# A nanobody at the helix-and-loop surface of AcrIIC3

The nanobody covered two adjoining features of the anti-CRISPR protein AcrIIC3: a helical face bearing tyrosines and acidic residues, and a loop presenting a lysine beside a short hydrophobic stretch.

Target sequence: MSMKEHTKISPDTRRKVRKRDKDCCILCGRPWYLECAHYISRAQGGMGIPENLVMLCRDCHFKYDNGGYREEFKKYIRDYLNSTYKNWDEKKLVYDKYSWVGGSDED

Starting nanobody: QVQLVESGGGLVQAGGSLRLSCAASGSISGVLRAGWYRQAPGKQRELVAAIFGSGSILYADSVKGRFTLSRDNAKNTVYLQMNSLKPEDTAVYYCNVRDEDIYWGQGTQVTVSS

Backbone model:
Amino acid sequence: MSMKEHTKISPDTRRKVRKRDKDCCILCGRPWYLECAHYISRAQGGMGIPENLVMLCRDCHFKYDNGGYREEFKKYIRDYLNSTYKNWDEKKLVYDKYSWVGGSDED
Amino acid sequence: QVQLVESGGGLVQAGGSLRLSCAASGSISGVLRAGWYRQAPGKQRELVAAIFGSGSILYADSVKGRFTLSRDNAKNTVYLQMNSLKPEDTAVYYCNVRDEDIYWGQGTQVTVSS
């Protein structure tokens, strides 16, 4: 599978994330104009998996992607995901095309 | 199941201060986020401030520098210190906690007179 396929959000994954987030923006709590947003962007190889996805309203999503709020909002989204999943690991959210080469458990 | 009880609302003159408290019936350590929303008459409910699991705090732009959110895990209580209050801060303030579910308090009225 290509990076494009690994970073894509499947309909099933989108439904899981919407249900996990209770149909609300995780930042402001609004229940309308919700979008499923990558924490680590697709351009950076961020996978379309629930551990890398949050529901954001359009306004918060825009601010995260395009404004001076990106670094601030990144902190809150990271905190939310890290609190949601036991053993959440930011390093495992990026597609690694070399993972098939041979996995030793190295640091 | 978590029950939330707000207190500390009231009437205050512009420039004054109030401290809101939200006491939870269960532990709030490790919740995904806790904080305050407000709703003025005829307006939509809006976020005021939220504290996330590891302590990051998000403030609405309209309250930055004037309001301070804090959490006391030993007392299972979330506080909102509101300074330099303005008439536009007049609203019902709701405590909110997100864990596996979303919990809301019943609300406490804050009225800021000019």

Numbering is sequential along each chain and follows no antibody scheme. CDR1 and CDR2 lay against the target's helical face around Y76, D79 and Y80, framework residues covered target C28 and G29, and CDR3 reached target K22. All structures and outcomes here were computational predictions, with nothing measured in the lab. Each design made one replacement in the parent, meaning the best design up to that point.

## 1. L32→M

L32 in CDR1 rested against target Y80, S83 and T84. Methionine was predicted to weaken binding severely. The complex could not be modelled reliably, but branched leucine may fit this patch better than a longer, more flexible chain.

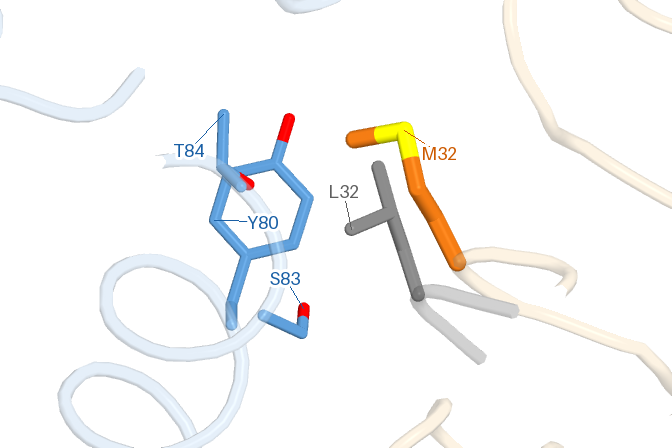
L32→M with target Y80, S83 and T84, showing the old side chain in gray, the new one in orange and target residues in blue. Each close-up shows one of several predicted models, with close polar atoms joined by dashes; the text follows the consensus of the predictions, so the two can differ.

## 2. S56→G

S56 in CDR2 touched target Y76 and hydrogen-bonded to D79. Glycine was predicted to impair binding. No dependable pose emerged, though losing the hydroxyl that engaged the carboxylate was a plausible cause.

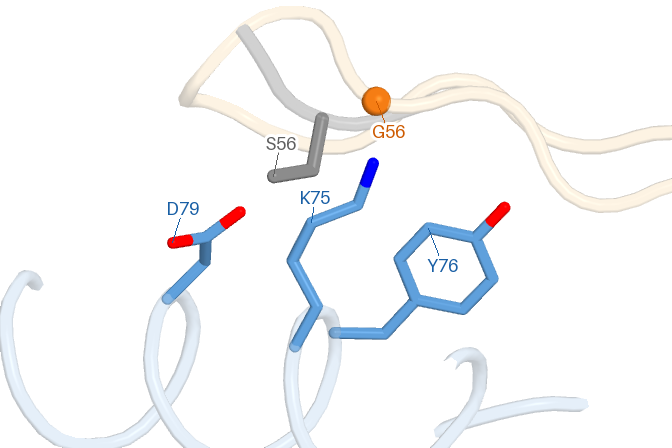
S56→G with target K75, Y76 and D79.

## 3. F52→I

The ring of F52 in CDR2 sat among target Y76, D79 and Y80. With isoleucine, predicted binding weakened sharply. The nanobody's placement became uncertain; a short, branched side chain probably could not reproduce the ring's broad contact with the tyrosines.

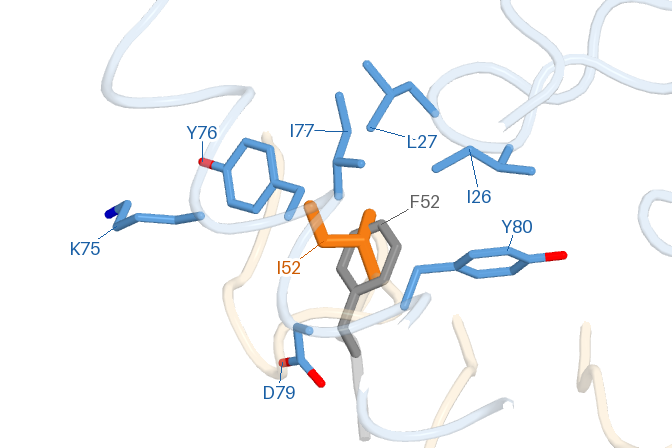
F52→I laid onto the parent's pose, with target L27, Y76, D79 and Y80.

## 4. R33→Y

R33 in CDR1 only skimmed the target loop from C25 to G29. Tyrosine was predicted to impair binding greatly. There was no trustworthy structure, and arginine's faint contacts did not explain so large an effect.

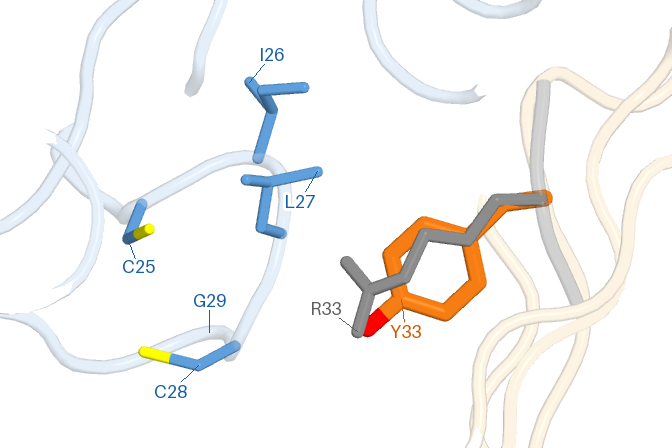
R33→Y laid onto the parent's pose, with target C25 through G29.

## 5. I102→L

I102 in CDR3 lay against target K22. Leucine was predicted to improve binding, and this design became the parent. The new side chain merely brushed target C24, so the contacts offered no clear reason for the gain.

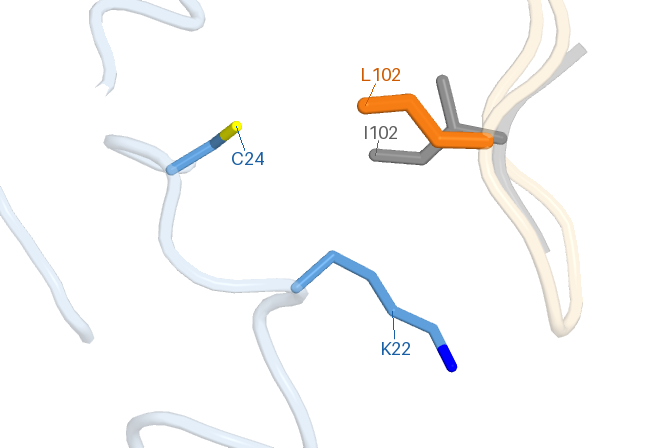
I102→L with target K22 and C24.

## 6. R98→N

R98 in CDR3 contacted target D21 and K22 and hydrogen-bonded to Y80 and the R20 backbone. Asparagine was predicted to strengthen binding and was carried forward alongside L102.

N98 hydrogen-bonded to target K22. That lysine also exchanged its bond to the backbone of binder E100 for one to D99, and lost its salt bridge with binder D101. A short, neutral amide probably suited the lysine better than a neighbouring positive charge did.

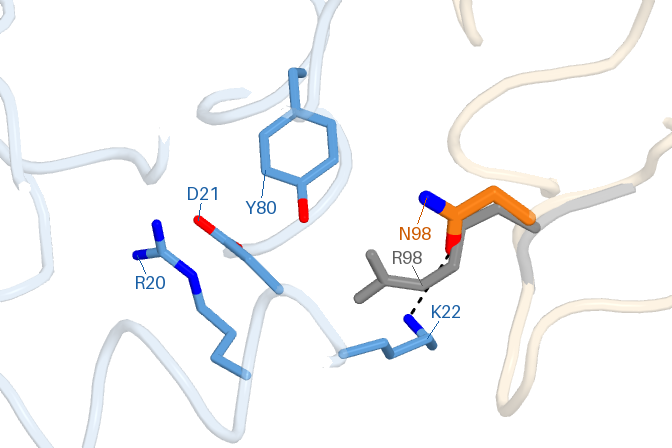
R98→N with target R20, D21, K22 and Y80.

## 7. E100→W

E100 in CDR3 now made only glancing contact with target K22. Tryptophan was predicted to weaken binding drastically. With no reliable pose, the cause stayed open: either the added bulk or the loss of negative charge near the lysine could have contributed.

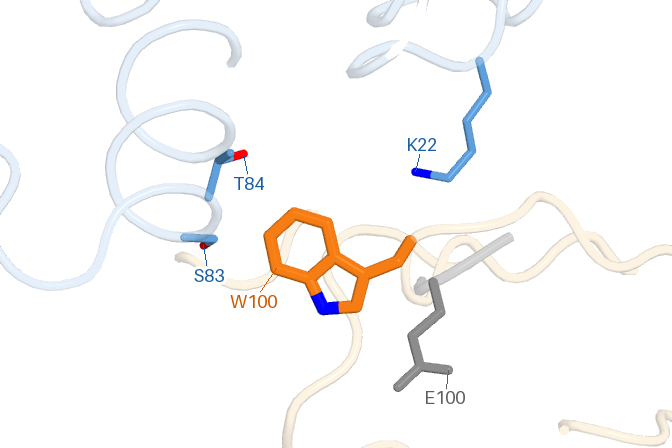
E100→W laid onto the parent's pose, with target K22, S83 and T84.

## 8. G55→K

G55 in CDR2 lay just within reach of target D79. Placing lysine there was predicted to impair binding severely. K55 lay against D79, and the backbone of binder S56 gained a bond to it, but binder G53 and S54 lost their backbone bonds to that aspartate and F52 lost contact with it. The side chain apparently disturbed the turn by more than an opposite charge could repay.

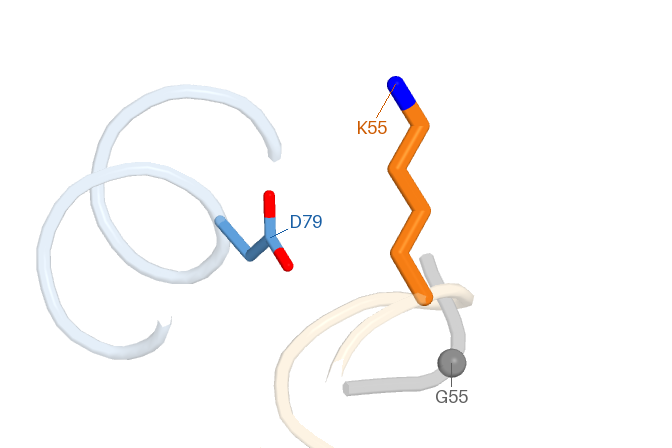
G55→K with target D79.

## 9. S54→R

S54 in CDR2 hydrogen-bonded to target D79 through both backbone and hydroxyl. Arginine was predicted to improve binding, and it joined N98 and L102 in the parent.

R54 kept the backbone bond, lay along target D79 and N82, and hydrogen-bonded to N82. The backbones of binder G55 and S56 now bonded to D79 too. The gain probably came from arginine's longer reach and from a turn that cradled the carboxylate more completely.

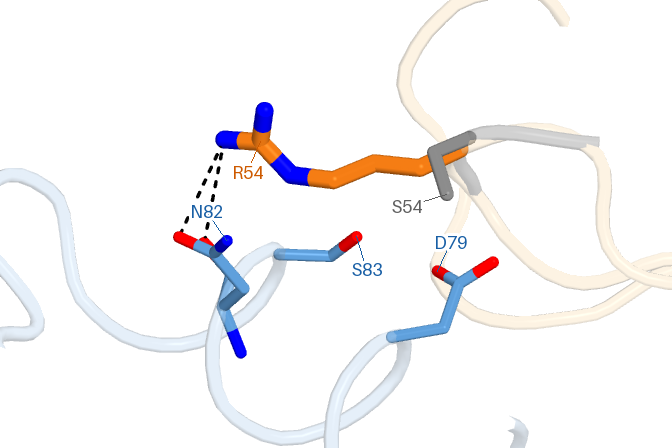
S54→R with target D79, N82 and S83.

## 10. G53→S

G53 in CDR2 made a backbone hydrogen bond to target D79. Predicted binding weakened with serine. That bond survived, but binder S56 lost its backbone bond to D79 and its contact with target K75, suggesting that even a small side chain shifted the turn.

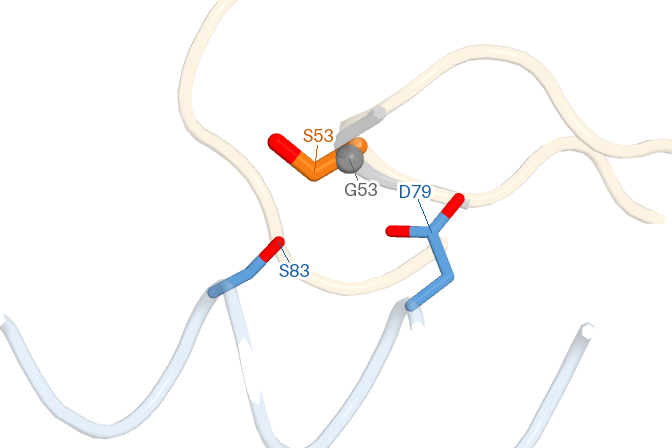
G53→S with target D79 and S83.

## 11. D101→R

D101 in CDR3 only grazed target K22 in the parent. Arginine left predicted binding essentially unchanged and was not kept. R101 remained just as peripheral, while binder N98 gained packing against K22. Tolerance of a charge reversal suggested that position 101 contributed little by this stage.

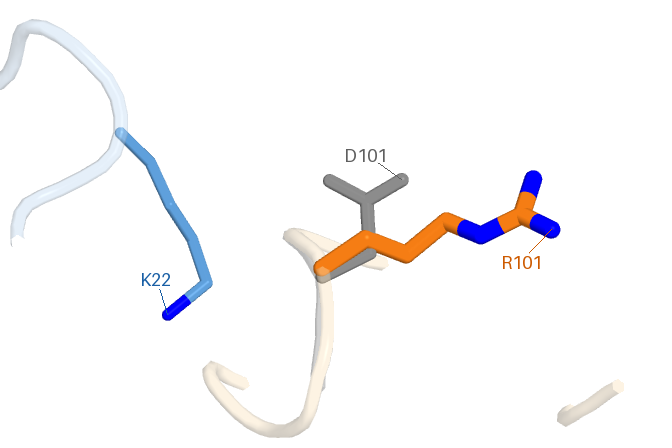
D101→R with target K22.

## 12. F52→H

Binder F52 now touched target L27 as well as Y76, D79 and Y80. Histidine was predicted to impair binding greatly. No convincing pose resulted; its smaller, more polar ring was presumably a poor match for this largely hydrophobic site.

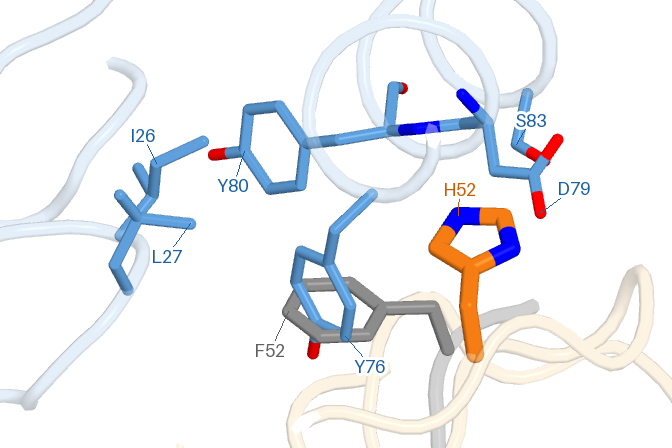
F52→H with target L27, Y76, D79 and Y80.

## 13. L58→F

L58 in CDR2 bridged the target's loop and helix at L27 and Y76. Phenylalanine was predicted to weaken binding sharply. It kept Y76, but neither it nor binder F52 reached L27, and binder S56 lost target K75. The larger ring may have wedged CDR2 away from the target loop.

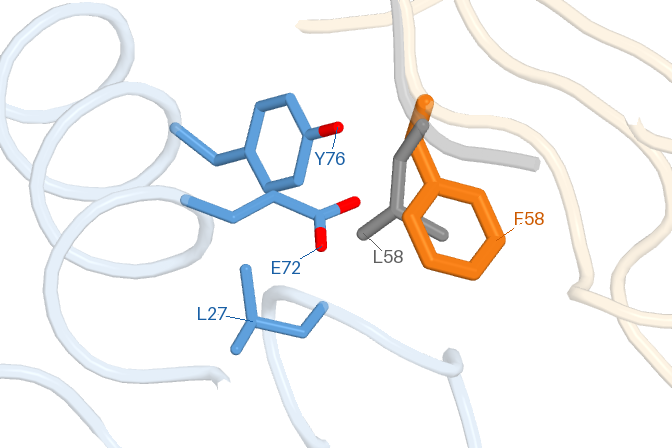
L58→F with target L27, E72 and Y76.

## 14. F52→L

Binder F52 still nestled among target L27, Y76, D79 and Y80. Predicted binding was heavily impaired by leucine. L52 retained the helix contacts but lost L27. Binder G53 and R54 lost their backbone bonds to target D79, and framework Y37 lost its bond to the target C28 backbone, although binder L58 gained contact with target E72 and F73. The phenyl ring seemed to set how the wider interface was seated.

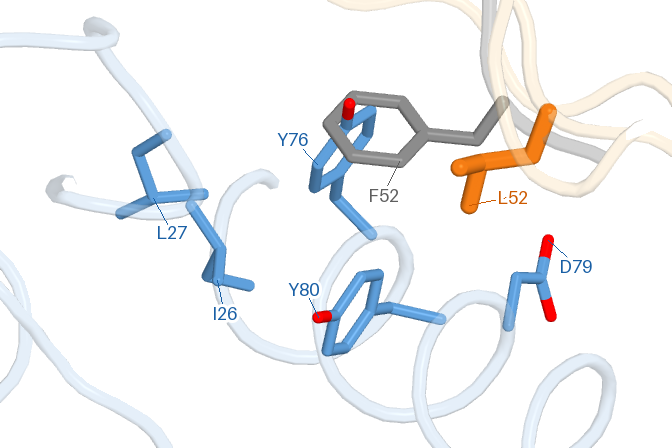
F52→L with target I26, L27, Y76, D79 and Y80.

## 15. R54→Y

Binder R54 stretched along target D79 and N82, hydrogen-bonding to each. Tyrosine was predicted to weaken binding severely. The resulting geometry was uncertain, but a rigid, bulky ring may not fit where small serine and flexible arginine both did.

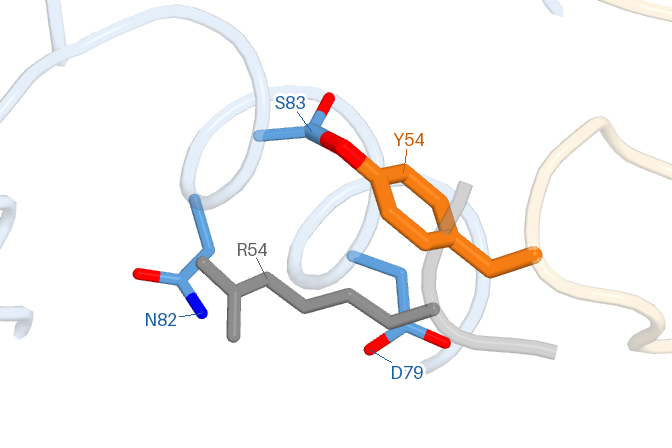
R54→Y with target D79, N82 and S83.

## 16. G53→T

Binder G53 held target D79 through its backbone. Threonine was predicted to impair binding. It touched and hydrogen-bonded to target S83, but the backbone bonds from binder positions 53 and 56 to D79 disappeared. As with serine, a side chain here appeared to distort the turn.

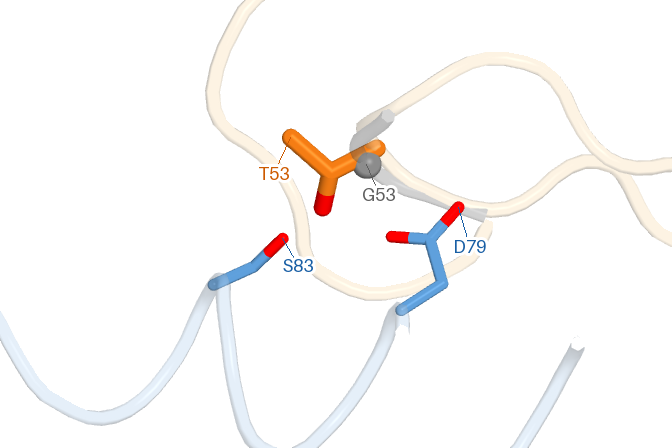
G53→T with target D79 and S83.

## 17. F52→K

Binder F52 occupied the site lined by target L27, Y76, D79 and Y80. Lysine was predicted to weaken binding greatly. The complex could not be placed with confidence; burying a charge there was probably costly even with D79 nearby.

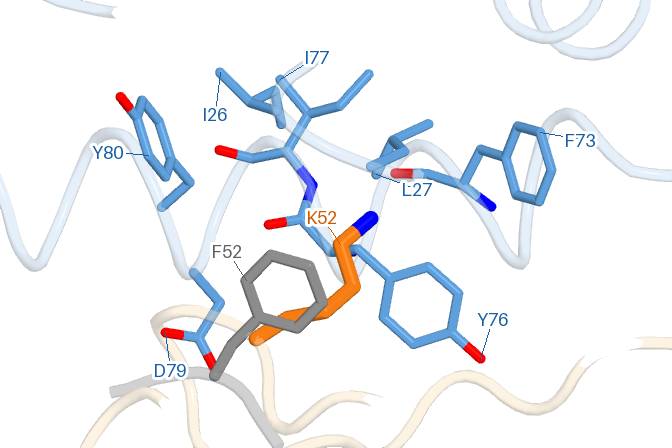
F52→K laid onto the parent's pose, with target L27, Y76, D79 and Y80.

## What this target wants from a binder

The best design was S54→R + R98→N + I102→L. It had a confidently modelled interface and was predicted to bind far better than the starting nanobody.

Final sequence: QVQLVESGGGLVQAGGSLRLSCAASGSISGVLRAGWYRQAPGKQRELVAAIFGRGSILYADSVKGRFTLSRDNAKNTVYLQMNSLKPEDTAVYYCNVNDEDLYWGQGTQVTVSS

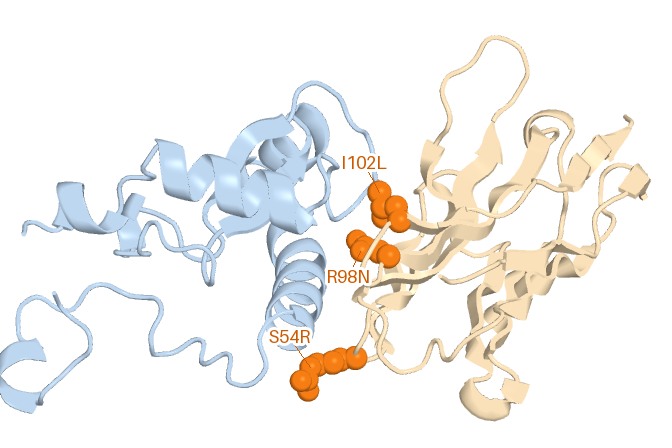
The final complex, with the target pale blue, the binder pale orange and the replaced side chains R54, N98 and L102 as orange spheres.

At the helix, the predictions favored a CDR2 turn whose backbone wrapped target D79. That meant glycines at binder positions 53 and 55, serine at 56, and a long, flexible arginine at 54 reaching target N82. Beside the turn, they favored phenylalanine at 52 and leucine at 58 to span target L27 and Y76, and leucine at 32 against target Y80.

At the loop, they favored a short, neutral hydrogen-bonding side chain at binder position 98 and leucine at 102, both touching target K22 in the final model. Binder R33 was worth keeping and ended up bonded to the target I26 backbone. Framework Y37, Q44, L47, D61 and K64 also made contacts, but their importance went untested.

The predictions disfavored aliphatic, polar or charged substitutes for binder F52, side chains on the turn's glycines, methionine at 32, and new aromatic rings at 33, 54, 58 or 100. Sparse contact was a poor guide to tolerance: binder R33, G55, E100 and D101 all looked peripheral, yet only D101 accepted its replacement.